Client: The target is the chemotaxis protein MotB from Methylomagnum ishizawai: MRLPAVLLASLFLGACVMQQTYDREHQLNQQLESELQSEQVQIQQLKDRLRITIEDSILYPSGRADLSREGRALLDKLAPTLQQATDHRIEVEGYTDDVPVGHHLKGKYKTNWELSSARAAGVVEYLQRKGIDPSRMTAAGHGQYQPEGDNSTASGRAENRRIDIDLVPIYTQN

The starting binder is a nanobody: QVQLQESGGGLVQAGGSLRLSCAASGSLSSDYSMGWYRQAPGKQREFVAISVGRLTLYAGSVKGRFTISRDNAKNTVYLQMNSLEPEDTAVYYCNVDDDGVDYWGQGTQVTVSA

Structure prediction before any mutation:
């Protein structure tokens, strides 16, 4: 049984588009790694985006949503690449562990939805002050419901308390 | 008013090592960054490494070869430079950022011969 030539051409064109996107993301990943290296930052090339994952302990003082000096220094080093990548949107996504918002924060944030959202917003506001076009950015809070680590352990909870900065390609559609 | 005293530059063969130090004196807050930048002839000053709180950052070109460290009791930052390459030849500047105010040292020359 032979595949028609039209089906083979369609499969080839789809593979070519995926390779071109992969190459652009790989190039951007290499640029970020050449501009900074740190044990506190993880950069992952995903199928549809480049993800920069940063632990909350670097970005925020314990139990707070305002950026630490370490957080600002790190974002300062990322900002030039984020600013230059105008072919990408920037999605800033906050996450927490499963520990309820502590008493010292309950006047400001009732839930981990509000805390994670405020943390993501703070990052976007800071990047805007660094000159990044706000129309390219989105902030979202995910609360505690997308764990990557085991919430029953201290190290797993630390993994879950994070910000993802996603570079998402802007595709032209006809 | 903050003053920075750099030392440790010099001439070294490729593959060699140097250790830079920079001592800060004057009125600093309790939470300031210390770092290293470098400028080769005809090029813009470029980032090398920074230490702030628990965070260390390196330029990708020096990661694994250079190590930044601090002695907060002495307000001193160090840059251990190993496996030096001719491309590392530059004037190395100490930087302190205290509450948005940048202080710079006069620079120390590092020259790496082939």

Where do they meet?

Consultant: Every structure and effect on binding here is computed, not measured. Numbering runs sequentially along each chain, not by an antibody scheme. The binder's CDR2 lies against target helix residues I58, R69, E70, L74 and K77. With the adjoining framework, it also makes backbone hydrogen bonds to target S34, Q37 and S38. CDR1 and CDR3 reach target R69.

Client: Binder S33 in CDR1 grazes target R69, and L55 in CDR2 rests against target I58, E70 and L74. Would S33V with L55I make a poorer binder?

Consultant: Yes, a poorer one is predicted. The mutant has no reliable pose, so contacts cannot explain the loss or assign it to either mutation.

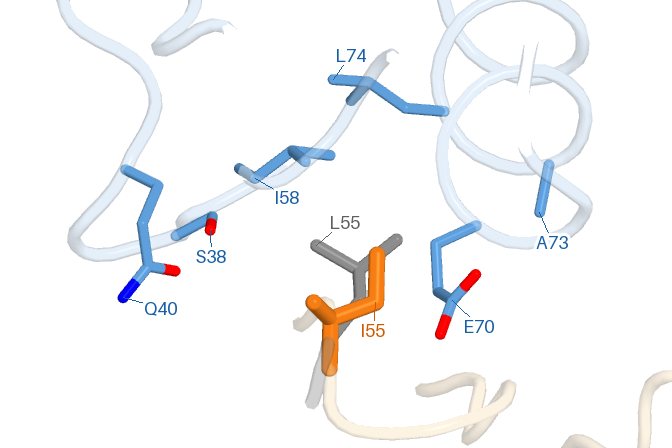
L55I near target I58, E70 and L74, with the old side chain gray, the new one orange and target residues blue. Each close-up shows one of several predicted models, with close polar atoms joined by dashes; some don't hold up in repeat predictions, and the text doesn't count them.

Client: Suppose someone swaps in S33R, beside target R69, and V52L, where the CDR2 valine contacts target R69 and E70. Is that an upgrade?

Consultant: No, a predicted downgrade, again without a dependable pose. Arginine might repel target R69, or leucine might crowd the helix.

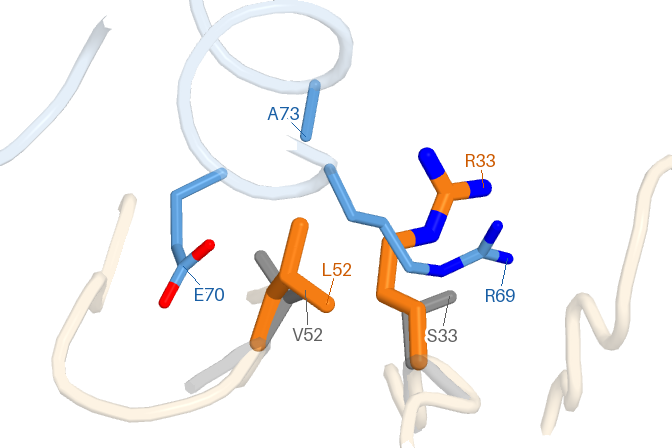
S33R and V52L laid onto the earlier design's pose, beside target R69, E70 and A73.

Client: Binder R54 in CDR2 brushes target Q40, S57 and E70. Is R54K beneficial, detrimental or neutral?

Consultant: Neutral in the prediction, so the starting design stays. Lysine meets target I58 and makes a backbone hydrogen bond to target E70. One flexible, positive side chain probably stands in for another.

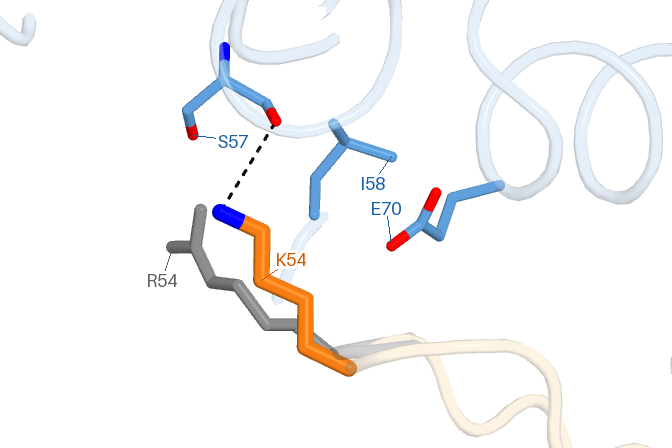
R54K with target S57, I58 and E70.

Client: Binder D31 in CDR1 lies against target R69, and G53 in CDR2 just reaches target E70. Does D31R with G53Y improve affinity?

Consultant: No, predicted affinity drops, and the binder's placement is uncertain. A positive charge facing target R69 could be responsible, as could a bulky ring replacing glycine.

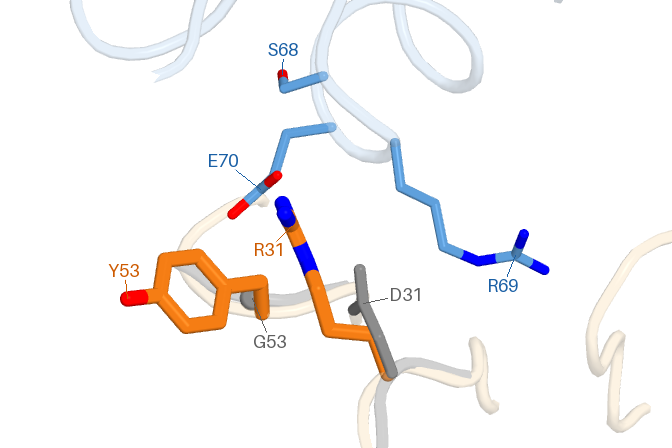
D31R and G53Y laid onto the earlier design's pose, beside target S68, R69 and E70.

Client: Binder V52 contacts target R69 and E70, and the backbone of T56 in CDR2 bonds to target S38. Does V52D with T56I strengthen or weaken the complex?

Consultant: It weakens the modelled complex, and no trustworthy pose emerges. Aspartate may be unwelcome near target E70, though this pair cannot isolate that.

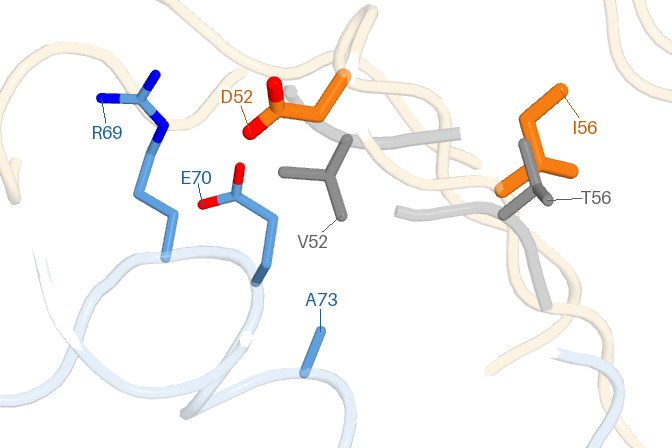
V52D and T56I with target R69, E70 and A73.

Client: Binder L57 in CDR2 sits against target L74 and K77. Would L57I make a poorer binder?

Consultant: No, a better one is predicted, and it becomes the best design so far. Isoleucine keeps those contacts and adds target L36. Branching closer to the backbone seems to let it span the hydrophobic surface between the target's loop and helix.

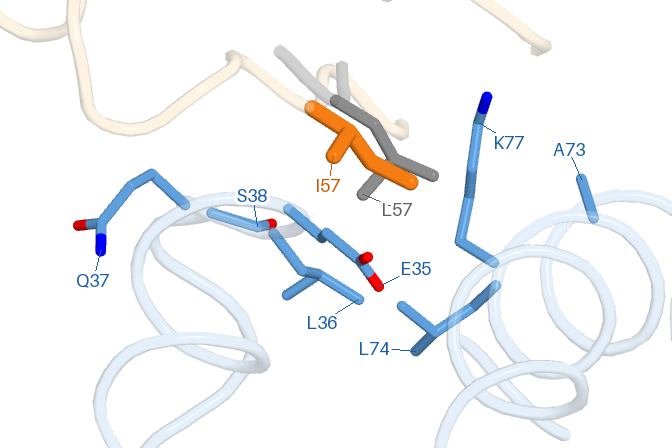
L57I among target L36, A73, L74 and K77.

Client: Binder Y32 in CDR1 skims target R69, and T56 has its backbone bond to target S38. Would Y32D with T56I be an upgrade?

Consultant: Yes, a predicted upgrade, and both carry forward. The contacts stay the same, so they don't explain it. Aspartate may complement the charge of target R69, and isoleucine may favor an extended backbone. The result also points to V52D as the likelier problem in the earlier pair.

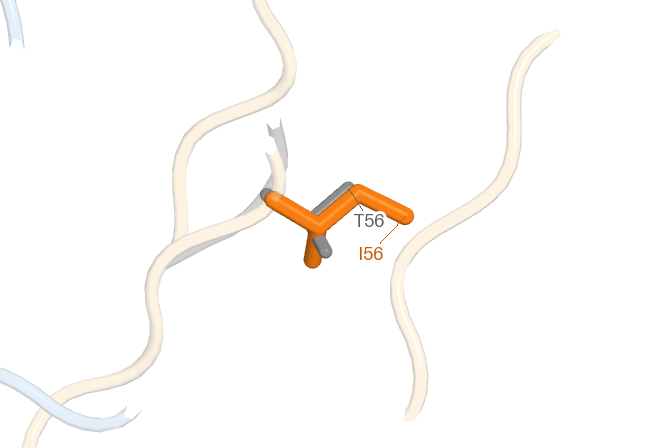
T56I, with no target residue close enough to be drawn.

Client: Binder R54 lightly touches target Q40, S57, I58 and E70, and D99 in CDR3 grazes target R69. Choose a label for R54Y with D99E: beneficial, detrimental or neutral.

Consultant: Detrimental, as computed. Tyrosine bonds to the backbone of target S57 and leans on target I58 and E70, while E99 has no lasting contact. Losing a positive charge near target E70 may outweigh the added packing, but D99E could also be responsible.

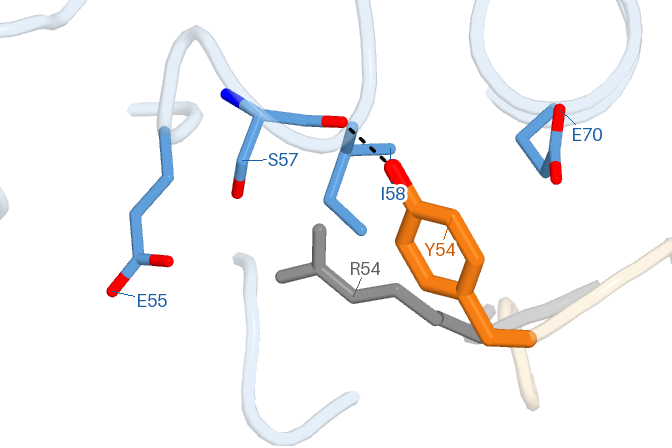
R54Y with target E55, S57, I58 and E70.

Client: Binder V52 meets target R69 and E70, and I57 here contacts target L36 and L74. Does V52L with I57L improve affinity?

Consultant: No, affinity is expected to drop. Binder L52 keeps the same partners, while L57 holds target L36 but loses L74. That fits isoleucine bridging the patch better, although V52L may contribute.

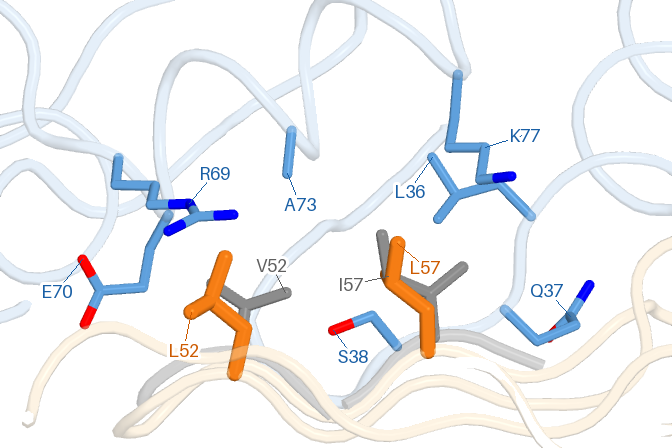
I57L and V52L with target L36, R69, E70 and K77.

Client: Binder L28 in CDR1 has no stable target contact, and A59 in CDR2 brushes target S34, E35 and Q37. Does L28F with A59I strengthen or weaken the complex?

Consultant: It strengthens the predicted complex, and both are kept. F28 still makes no steady contact, and I59 only skims target S34 and E35. Elsewhere, binder D32 gains a salt bridge to target R69 as D31 stops packing against it. A shift in CDR1 may explain the gain, but neither mutation can be credited alone.

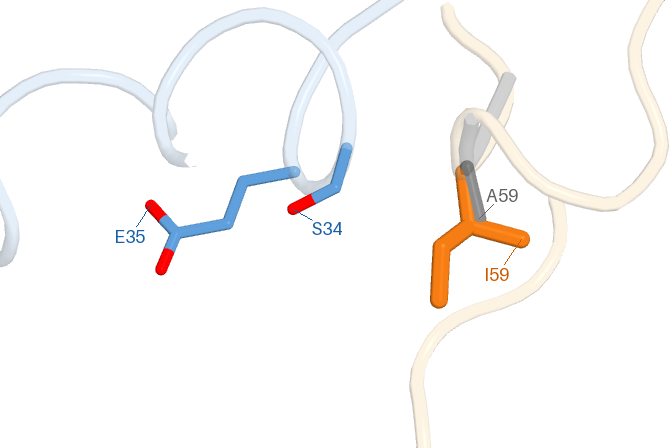
A59I beside target S34 and E35.

Client: In CDR2, I50 just reaches target A73 and K77, and Y58 pairs backbone to backbone with target Q37. Would I50L with Y58V make a poorer binder?

Consultant: No, a better one by prediction, and this is now the best design so far. Both positions keep their contacts, leaving the cause unclear. The bond to target Q37 needs no aromatic ring, and valine may suit the strand that presents it.

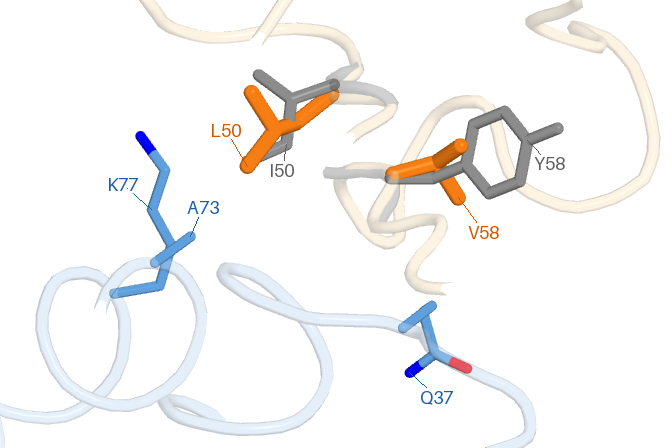
Y58V and I50L with target Q37, A73 and K77.

Client: Binder D31 now makes a backbone hydrogen bond to target R69, as I56 does to target S38. Is swapping in D31E and I56L an upgrade?

Consultant: No, a large predicted downgrade. E31 only grazes target R69, and binder I57 loses its packing against target K77, although the L56 backbone bonds to target Q40 as well as S38. The longer acid may fit poorly, or altered branching at 56 may displace its neighbor.

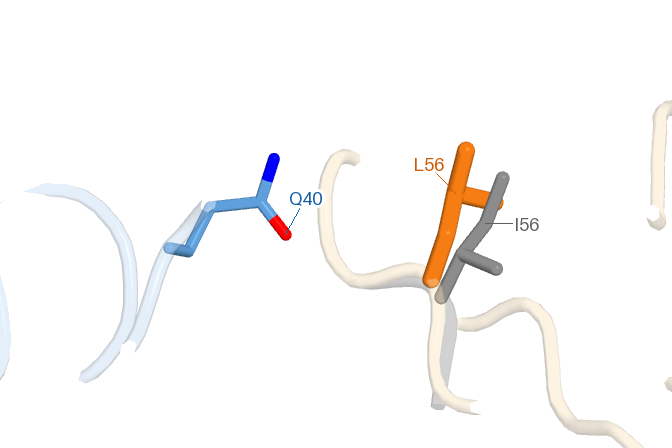
I56L beside target Q40.

Client: Binder R54 now rests on target S57 and hydrogen-bonds to its backbone. Is R54P beneficial, detrimental or neutral?

Consultant: Detrimental in the prediction. Proline contacts target I58 and E70 but cannot donate that hydrogen bond. Taken with lysine and tyrosine, this suggests that a flexible, positive side chain suits the position better than a ring.

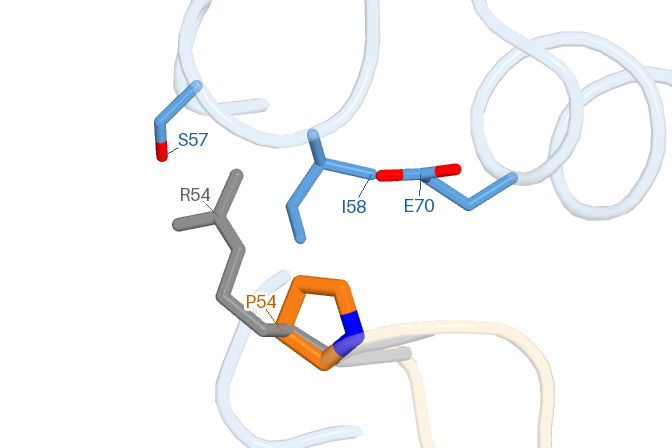
R54P with target S57, I58 and E70.

Client: Binder V58 pairs with the backbone of target Q37, and D99 brushes target R69. Tell me whether V58I with D99Y improves affinity.

Consultant: No, computed affinity drops. The backbone bond survives and tyrosine settles against target R69, so no lost contact accounts for it. Removing a negative charge near that arginine is one possible cause.

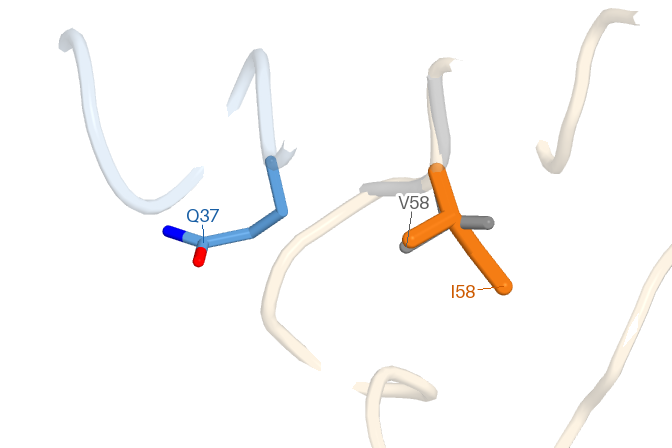
V58I beside target Q37.

Client: Binder L55 lies against target E70 and L74, with D99 still at the edge of target R69. Does L55V with D99K strengthen or weaken the complex?

Consultant: It weakens the modelled complex. Yet valine keeps those partners and adds target Q40 and I58, binder R54 gains a salt bridge and a backbone bond to target E70, and binder I57 reaches target A73. K99 has no stable contact. The extra contacts don't explain a loss, but repulsion between lysine and target R69 might.

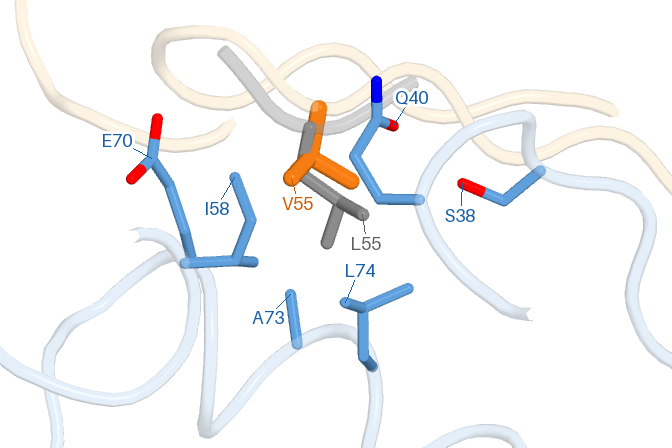
L55V among target Q40, I58, E70 and L74.

Client: Binder I59 skims target S34, E35 and Q37. D97 in CDR3, initially salt-bridged to target R69, now only grazes it. Would I59A with D97E make a poorer binder?

Consultant: Yes, a far poorer one is predicted. Alanine no longer reaches target E35, and E97 has no steady contact. Such small changes hardly explain the size of the drop, so these residues may help shape the binder's loops.

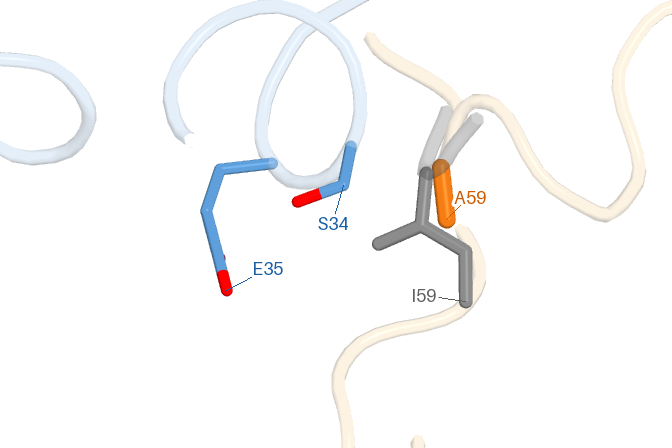
I59A beside target S34 and E35.

Client: Binder D31 has its backbone bond to target R69, and I57 contacts target L36, L74 and K77. Would D31S with I57L be an upgrade?

Consultant: No, a predicted downgrade. Serine scarcely reaches target R69 and leucine loses target L36, though binder V58 gains packing against target Q37. Leucine again seems to span the patch less well, and losing the acid may add to the cost.

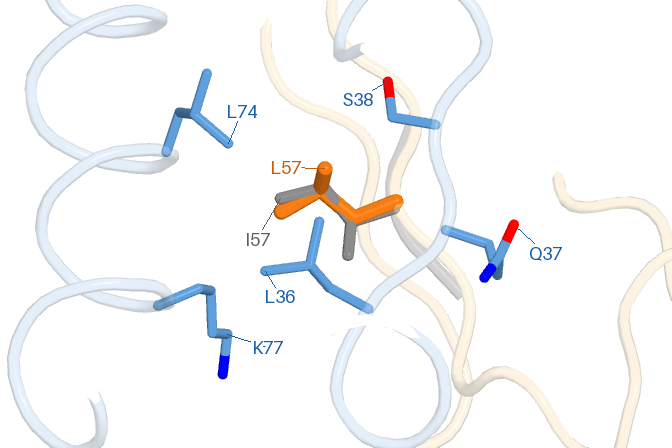
I57L among target L36, Q37, L74 and K77.

Client: Which design is best overall?

Consultant: The one carrying L28F, Y32D, I50L, T56I, L57I, Y58V and A59I: QVQLQESGGGLVQAGGSLRLSCAASGSFSSDDSMGWYRQAPGKQREFVALSVGRLIIVIGSVKGRFTISRDNAKNTVYLQMNSLEPEDTAVYYCNVDDDGVDYWGQGTQVTVSA

Its predicted binding is far better than the starting design's, with moderate confidence in the modelled interface.

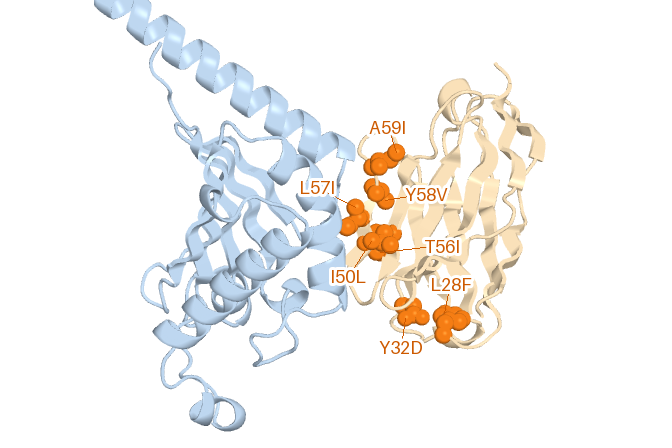
The whole final complex, with the target pale blue, the binder pale orange and side chains that differ from the start as orange spheres.

Client: What does this target want from a binder?

Consultant: The predictions favor a hydrophobic CDR2 face, with V52 against target R69 and E70, L55 against target E70 and L74, and I57 across target L36, L74 and K77. Isoleucine at 57 is the only gain shown by a single mutation. Framework Y37 and F47 also engage target K77, and framework K63 bonds to target Q37.

Backbone hydrogen bonds join binder positions 56, 58 and 60 to target S38, Q37 and S34, respectively. Along that stretch the predictions favor the beta-branched I56, V58 and I59. Near target R69 they favor short acids at binder 31, 32, 97 and 99, and at binder 54 a flexible, positive side chain.

They disfavor proline at 54 and leucine at 57. Less certainly, because the mutations come in pairs, they disfavor lengthening or removing those acids, putting positive charge near target R69, enlarging or charging V52, and beta-branching at 55. Added contacts alone are a poor guide to better predicted binding.